# Reshaping a minibinder against a GH3.10-like enzyme

The surface this binder covers is a run of exposed strand edges, flanked by a short helix and a glycine-containing loop. It belongs to a flowering-plant protein, indole-3-acetic acid-amido synthetase GH3.10-like. The 74-residue minibinder lays its first strand along those edges, pairing backbone to backbone.

Target sequence: MAGLYRYRLGDVVEVAGFHNGTPKLNFICRRKLILTVNIDKNTEKDLQLVVERGSQLLSKYRAELVDFTSCADVVHQPGHYIIYWEIKGDVEERVLGECCREMDASFVDHGYVVSRRTNSIGPLELCIVERGTFKKILDHFIGNGAALSQFKTPRCTSNHMLLTILNVCTIKRFRSTAYS

Starting binder: QLPRYEIEILFRKEKGKRKRLMVLINVDDPSKILVFPAEVDEDGNLQLTFIEDADAYIDENGDVVVDGVVYPDQ

Folding the sequences together gives this model.
């Protein structure tokens, strides 16, 4: 039903008290999120490192990565990873294709590497989203209030509303040529 | 030690307005849920108020239910 849904932020907190009915929250840790298609296992840290590797290419073109997230497509066979990027600056498609290839080649998880070599996981997909997409996502889910200002878009997600927004806002798509 | 909770945001569209609830689900006992209506003020800031008497639980489908309203897992 439109307009009724649940978004898991992934943070763990303690309630330290109240001020005028408003809770005081101590942030303890973030729930560990893992991206997987089959035998692969990539954490948010793994994804961060891969994206760092790929996005370094942008600096040569006066462009920068604003934000990213990722998901696994396990509906189509073979399944594959999708990484969504919001960038600042104009970057030609050749460079973005190189970023996609570099990211796909940068995963070191043994399950991912073996699966890519055997085509049990398909080529990495890079989706470029419109400027402002990640701000719209945060405004949609958590707003811009001070109480929740510490929350960030997760580095991977299976939330279908989040993915719907990302896909609607996608302006360019690339598939990796790594492992070819 | 203080109980620990996982944070979730529940959304409901009502008369063209987006209504939000922040819920804290106890990590050790998911039947213990704290509910905070969340209002976005005219400056876009989120304001939270605790509701002590809210009827909240996880149903057999794994969905969060608050005061009879079912919020599906995405």
């Amino acid at each position: 039903m439109a307009g009724l849904y649940r978004y898991r932020l992934g943070d763990v907190v303690e309630v330290a008290g109240f001020h005028n009915g408003t809770p005081k929250l101590n942030f303890i840790c973030r729930r560990k999120l893992i991206l997987t298609v089959n035998i692969d296992k990539n954490t948010e840290k793994d994804l961060q490192l891969v994206v760092e590797r790929g996005s370094q290419l942008l600096s040569k073109y006066r462009a920068e990565l604003v934000d990213f997230t990722s998901c696994a497509d396990v509906v189509h066979q073979p399944g594959h990873y999708i990484i969504y990027w919001e960038i600042k600056g104009d970057v030609e498609e050749r460079v973005l294709g190189e970023c996609c290839r570099e990211m796909d080649a940068s995963f070191v998880d043994h399950g991912y590497v073996v699966s890519r070599r055997t085509n049990s996981i398909g080529p990495l997909e890079l989706c470029i989203v419109e400027r402002g997409t990640f701000k719209k996502i945060l405004d949609h889910f958590i707003g811009n209030g001070a109480a929740l200002s510490q929350f960030k878009t997760p580095r991977c997600t299976s939330n279908h509303m989040l993915l719907t927004i990302l896909n609607v806002c996608t302006i360019k798509r690339f598939r990796s040529t790594a492992y070819s | 030690q203080l109980p620990r909770y996982e944070i979730e945001i529940l959304f409901r569209k009502e008369k063209g307005k987006r209504k939000r609830l922040m819920v804290l689900i106890n990590v050790d006992d998911p039947s213990k849920i704290l509910v905070f209506p969340a209002e976005v003020d005219e400056d876009g800031n989120l304001q939270l108020t605790f509701i002590e008497d809210a009827d909240a639980y996880i149903d057999e489908n794994g969905d969060v239910v608050v005061d009879g309203v079912v919020y599906p897992d995405q």

Every structure and every change in binding here is computed, and none is measured. Each variant is compared with the parent sequence, meaning the best design so far. Residues are the binder's unless marked as the target's.

## L2H/L10S

Q: What happens when two leucines turn polar?

A: L2H/L10S is predicted to impair binding, and no reliable bound structure emerges. In the parent sequence, L2 rests against target E14 and L10 against target R6. Leucine may suit the hydrocarbon stems of these charged residues, though either swap could be responsible.

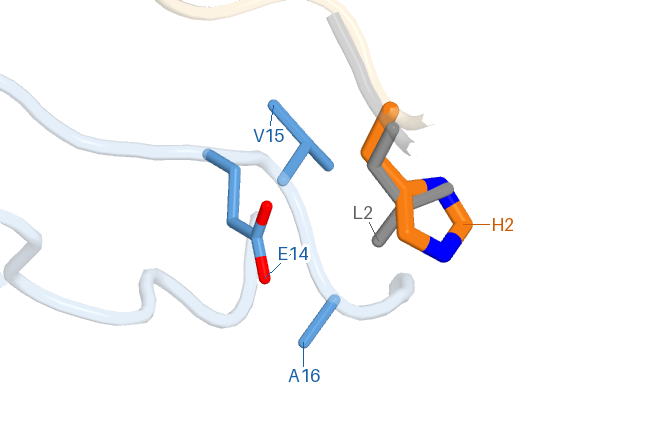
L2H near target E14, V15 and A16, with the old side chain gray, the new one orange and the target's residues blue. Here and below, any dashes link polar atoms that lie close in one sampled model; the text goes by what most predictions agree on, which may be fewer bonds.

## L48Y/V64I

Q: How do larger side chains fare at 48 and 64?

A: Predicted affinity is much higher, and L48Y/V64I becomes the parent sequence. L48 leaned on target P23. Tyrosine keeps the backbone hydrogen bond to target T22, packs against target L148 and hydrogen-bonds to the backbone of target I142. I64 touches target R6, as valine did. The tyrosine's reach is a plausible explanation, but the swaps are not tested separately.

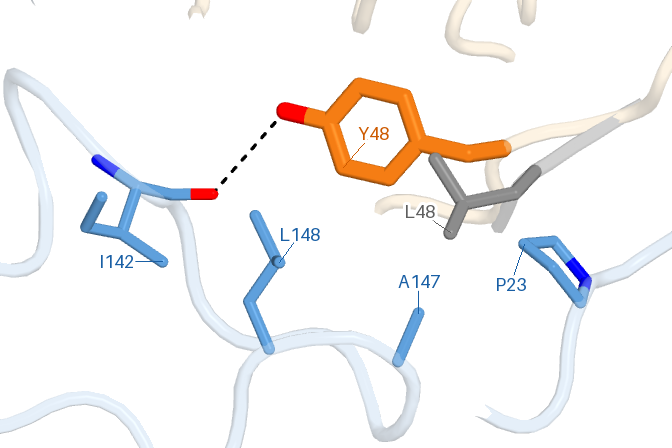
L48Y among target P23, I142, A147 and L148.

## T49V/F50V

Q: What do two neighboring valines do?

A: T49V/F50V is predicted to be harmful. T49 sat against target G21, which V49 only grazes. V50 keeps the backbone bond to target G21 but loses phenylalanine's contact with target F18. Thinner packing along this edge may account for the result.

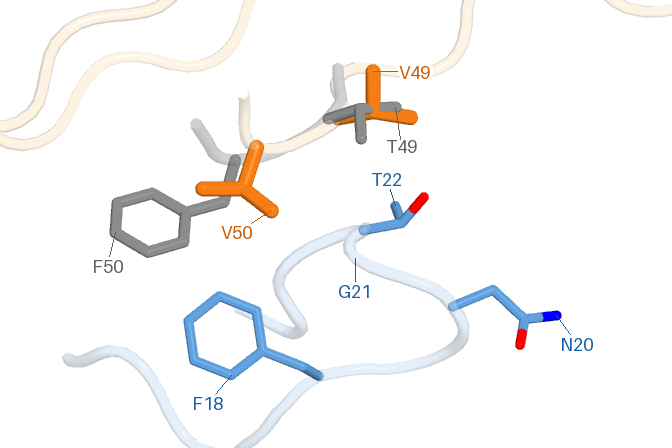
T49V and F50V beside target F18, N20, G21 and T22.

## L2F/M22V

Q: What if position 2 grows while position 22 shrinks?

A: L2F/M22V is predicted to bind far more weakly. Position 2 shifts from target E14 to target A16. M22 spanned target P23, L25 and L148, whereas valine scarcely reaches the last of these, probably leaving a hydrophobic patch underfilled. Y48 also loses its bond to target I142.

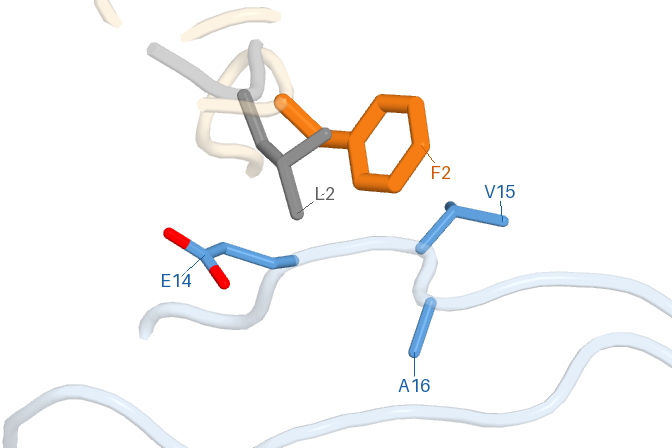
L2F near target E14, V15 and A16.

## E6D/F11L

Q: What comes of trimming two side chains on the first strand?

A: E6D/F11L is predicted to be harmless, with no clear gain, so the parent sequence stays. E6 hardly met the target, while D6 forms a salt bridge with target R31. L11 gives up target F141 but keeps its packing and backbone pairing with target Y5. The ring may be dispensable, or the changes may cancel.

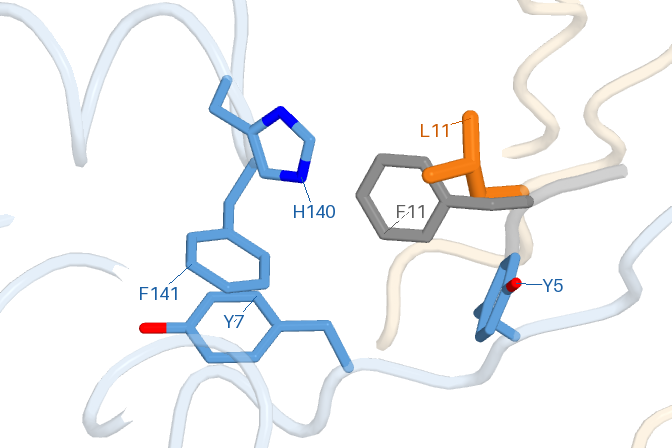
F11L with target Y5, Y7, H140 and F141.

## Y48H/D73W

Q: How does the interface take a histidine and a tryptophan?

A: Y48H/D73W is predicted to impair binding severely. H48 keeps the backbone bond to target T22 but reaches neither target I142 nor L148. W73 lies against target R6 and R8 in place of a salt bridge to the latter, and E8 loses its bridge to that arginine too. Lost reach and lost charge pairing could both contribute.

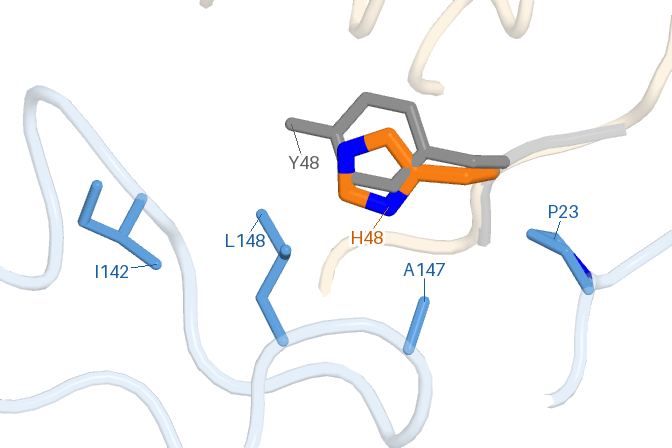
Y48H among target P23, I142, A147 and L148.

## I7A/F11S

Q: What happens with very small residues at 7 and 11?

A: Predicted affinity is about the same for I7A/F11S, and it is not carried forward. Alanine still touches target L9, and trades target D11 for F151. Serine loses target F141 but stays against target Y5. Both keep their backbone pairing, which suggests that it matters more here than bulk.

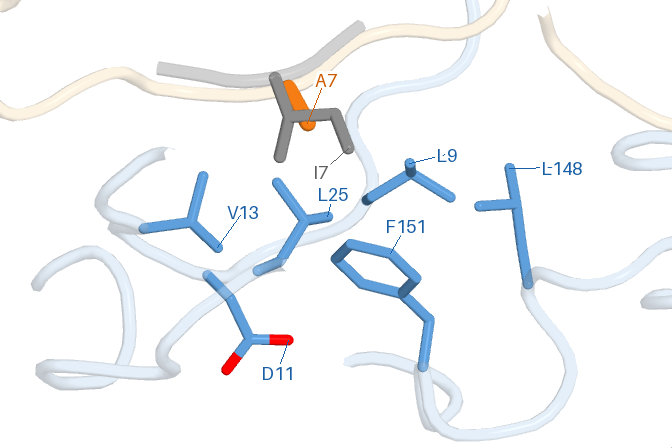
I7A with target L9, D11, V13 and F151.

## E8R/D73Y

Q: What follows when two acidic residues are replaced?

A: E8R/D73Y is predicted to be very harmful, and its placement on the target is uncertain. E8 formed salt bridges with target R6 and R8, and D73 with target R8. The swaps remove these and put a positive charge beside both arginines, so repulsion is a reasonable suspect.

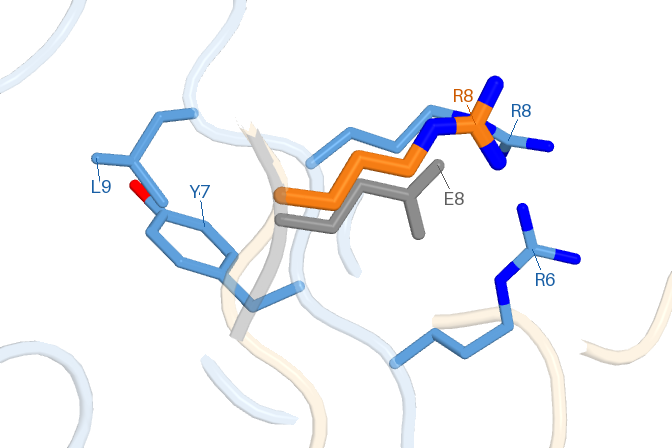
E8R laid onto the parent sequence's pose, near target R6, Y7 and R8.

## I9Y/Y48S

Q: What if position 9 gains a tyrosine and position 48 loses one?

A: Predicted affinity is far lower for I9Y/Y48S, with no trustworthy complex to inspect. I9 paired with the backbone of target Y7 and, like Y48, pressed against target L148. Tyrosine may crowd position 9, while serine is probably too short to make the side-chain contacts of Y48.

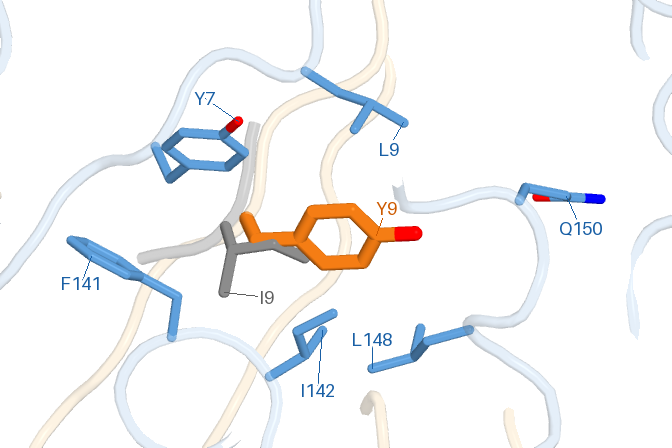
I9Y with target Y7, L9, I142 and L148.

## I7Q/F50M

Q: How do two long, flexible side chains fare?

A: I7Q/F50M is predicted to bind much more weakly. Q7 keeps its contact with target L9 and adds backbone pairing with target D11. M50 still touches target F18 but loses the backbone bond to target G21. Since alanine is tolerated at 7, a polar amide in these largely hydrophobic surroundings may be the cost, though the methionine could share the blame.

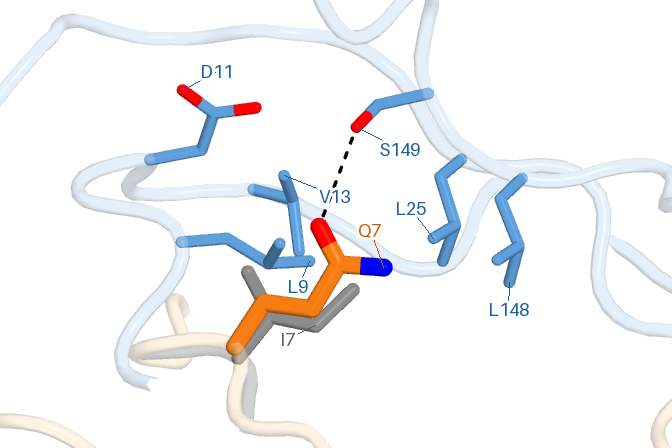
I7Q with target L9, D11, V13 and L25.

## F11T/F50R

Q: What happens when two phenylalanines give way to polar residues?

A: F11T/F50R is predicted to improve binding, and it becomes the parent sequence. T11, a residue well suited to strands, keeps its hold on target Y5 while losing target F141. R50 leaves target F18 and only brushes target G21. Elsewhere, R20 gains contact with target I142 and L46 with target N144, while Y48 loses its bond to target I142. The contacts do not readily explain the gain, but neither phenylalanine appears essential.

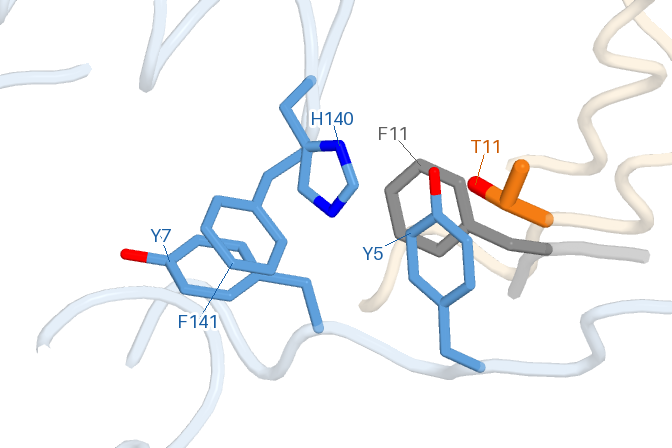
F11T with target Y5, Y7, H140 and F141.

## E8S/V70L

Q: What do a serine at 8 and a leucine at 70 change?

A: E8S/V70L is predicted to bind more tightly and is the new parent sequence. Serine replaces the salt bridges to target R6 and R8 with a hydrogen bond and packing against target R6. L70, like valine, barely meets target L4. The binder's tail gains contacts: Y71 and Q74 with target Y5, and P72 with the backbone of target R6. Those may outweigh the lost charge pairs.

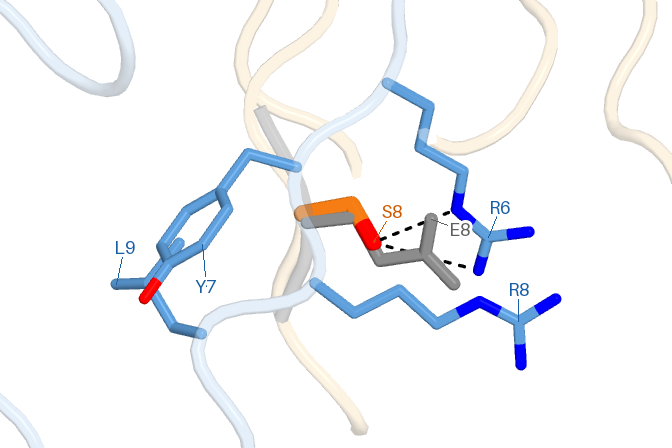
E8S near target R6, Y7 and R8.

## L24W/Q74M

Q: How do a tryptophan at 24 and a terminal methionine fare?

A: L24W/Q74M is predicted to be strongly harmful and yields no dependable bound structure. L24 only skimmed target V13, V15 and L25, but tryptophan may need more room than is available. Q74 touched target Y5 and M161 and hydrogen-bonded to target R6, H140 and N159. Methionine cannot stand in for its side-chain amide.

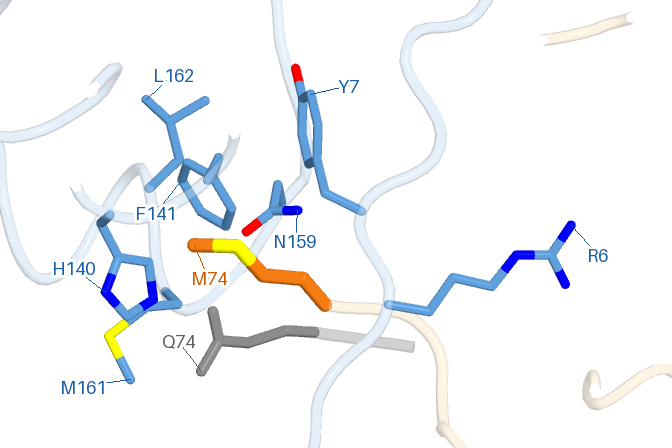
Q74M laid onto the parent sequence's pose, near target R6, H140, N159 and M161.

## Q1S/R4K

Q: What do two conservative swaps near the N-terminus do?

A: Q1S/R4K leaves predicted affinity essentially unchanged, and the parent sequence stays. Position 1 has no stable target contact either way. K4 loses arginine's packing against target E14 and I28 but keeps the target V12 contact and the salt bridge to target E14. Either positive side chain seems to serve.

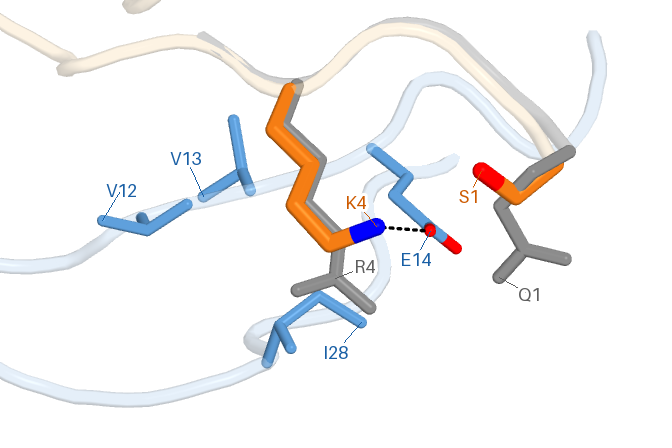
Q1S/R4K, with target V12, V13, E14 and I28.

## L10V/M22Y

Q: What if position 10 shortens and position 22 turns aromatic?

A: L10V/M22Y is predicted to impair binding sharply, and the binder finds no convincing position. L10 lay against target R6, and M22 against target P23 and L25. Valine may fall short of the arginine, and a rigid ring may not fit where methionine bends.

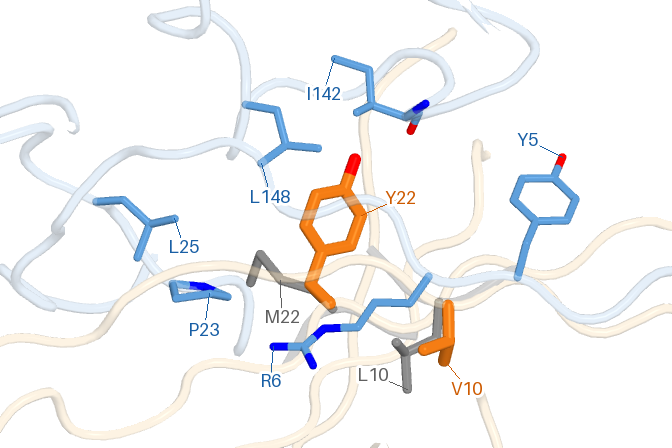
L10V and M22Y laid onto the parent sequence's pose, near target R6, P23, L25 and L148.

## L46S/I64Y

Q: What do hydroxyl groups bring to positions 46 and 64?

A: L46S/I64Y is predicted to bind far more weakly. S46 keeps the backbone pairing with target N144 and adds a hydrogen bond there, but loses leucine's packing against target G143 and N144. Y64 retains contact with target R6 and hydrogen-bonds to it, while S8 loses its own bond to that arginine. The new bonds apparently do not make up for what is lost.

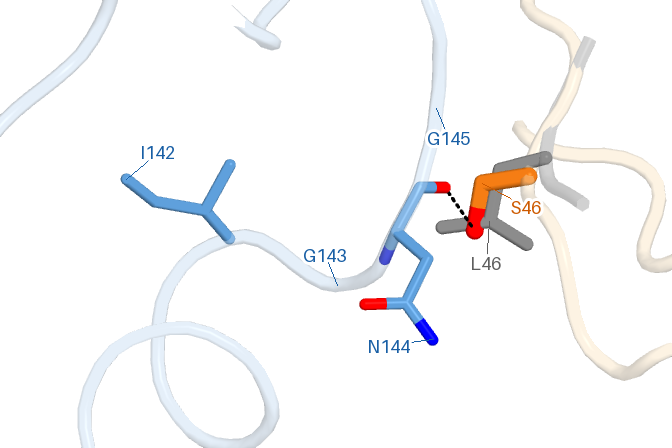
L46S beside target I142, G143, N144 and G145.

## The resulting design

The best design carries E8S/F11T/L48Y/F50R/V64I/V70L. It is predicted to bind much more tightly than the starting binder, with a confidently modelled interface.

Final binder: QLPRYEISILTRKEKGKRKRLMVLINVDDPSKILVFPAEVDEDGNLQYTRIEDADAYIDENGDIVVDGVLYPDQ

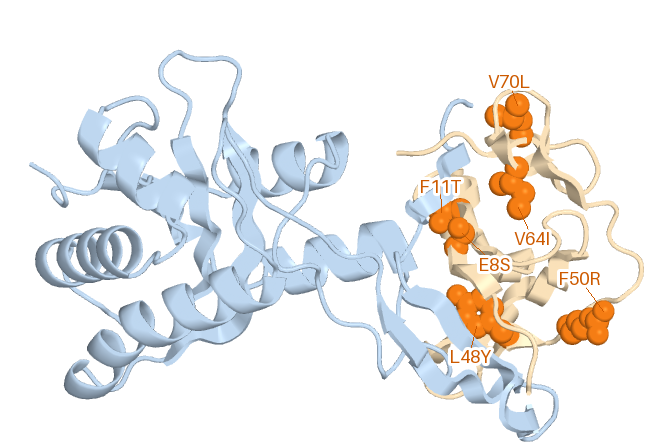
The whole final complex, with the target pale blue, the binder pale orange and side chains that differ from the start as orange spheres.

## What this target wants

The predictions favor an intact strand pairing, with binder positions 5, 7, 9, 11 and 13 bonded to target V13, L9, Y7, Y5 and G3. Position 7 accepts isoleucine or alanine, and position 11 needs no ring.

They also favor hydrophobic packing from I9 on target I142 and L148, M22 on target P23 and L25, and L46 on the target's G143–N144 loop, along with leucines at 2 and 10. Tyrosine is preferred at 48, although its only steady contact in the final model is a backbone bond to target T22.

Around target R6 and R8, the favored set is a small polar residue at 8, isoleucine at 64 and aspartate at 73. Arginine or lysine at 4 pairs with target E14, and Q74 ties the tail to target H140 and N159.

The predictions argue against a positive charge at 8, glutamine at 7, shorter side chains at 10, 22, 46 or 48, and aromatic rings at 2, 9, 22, 24, 64 or 73. Because every swap comes with a partner, each of these preferences is an inference.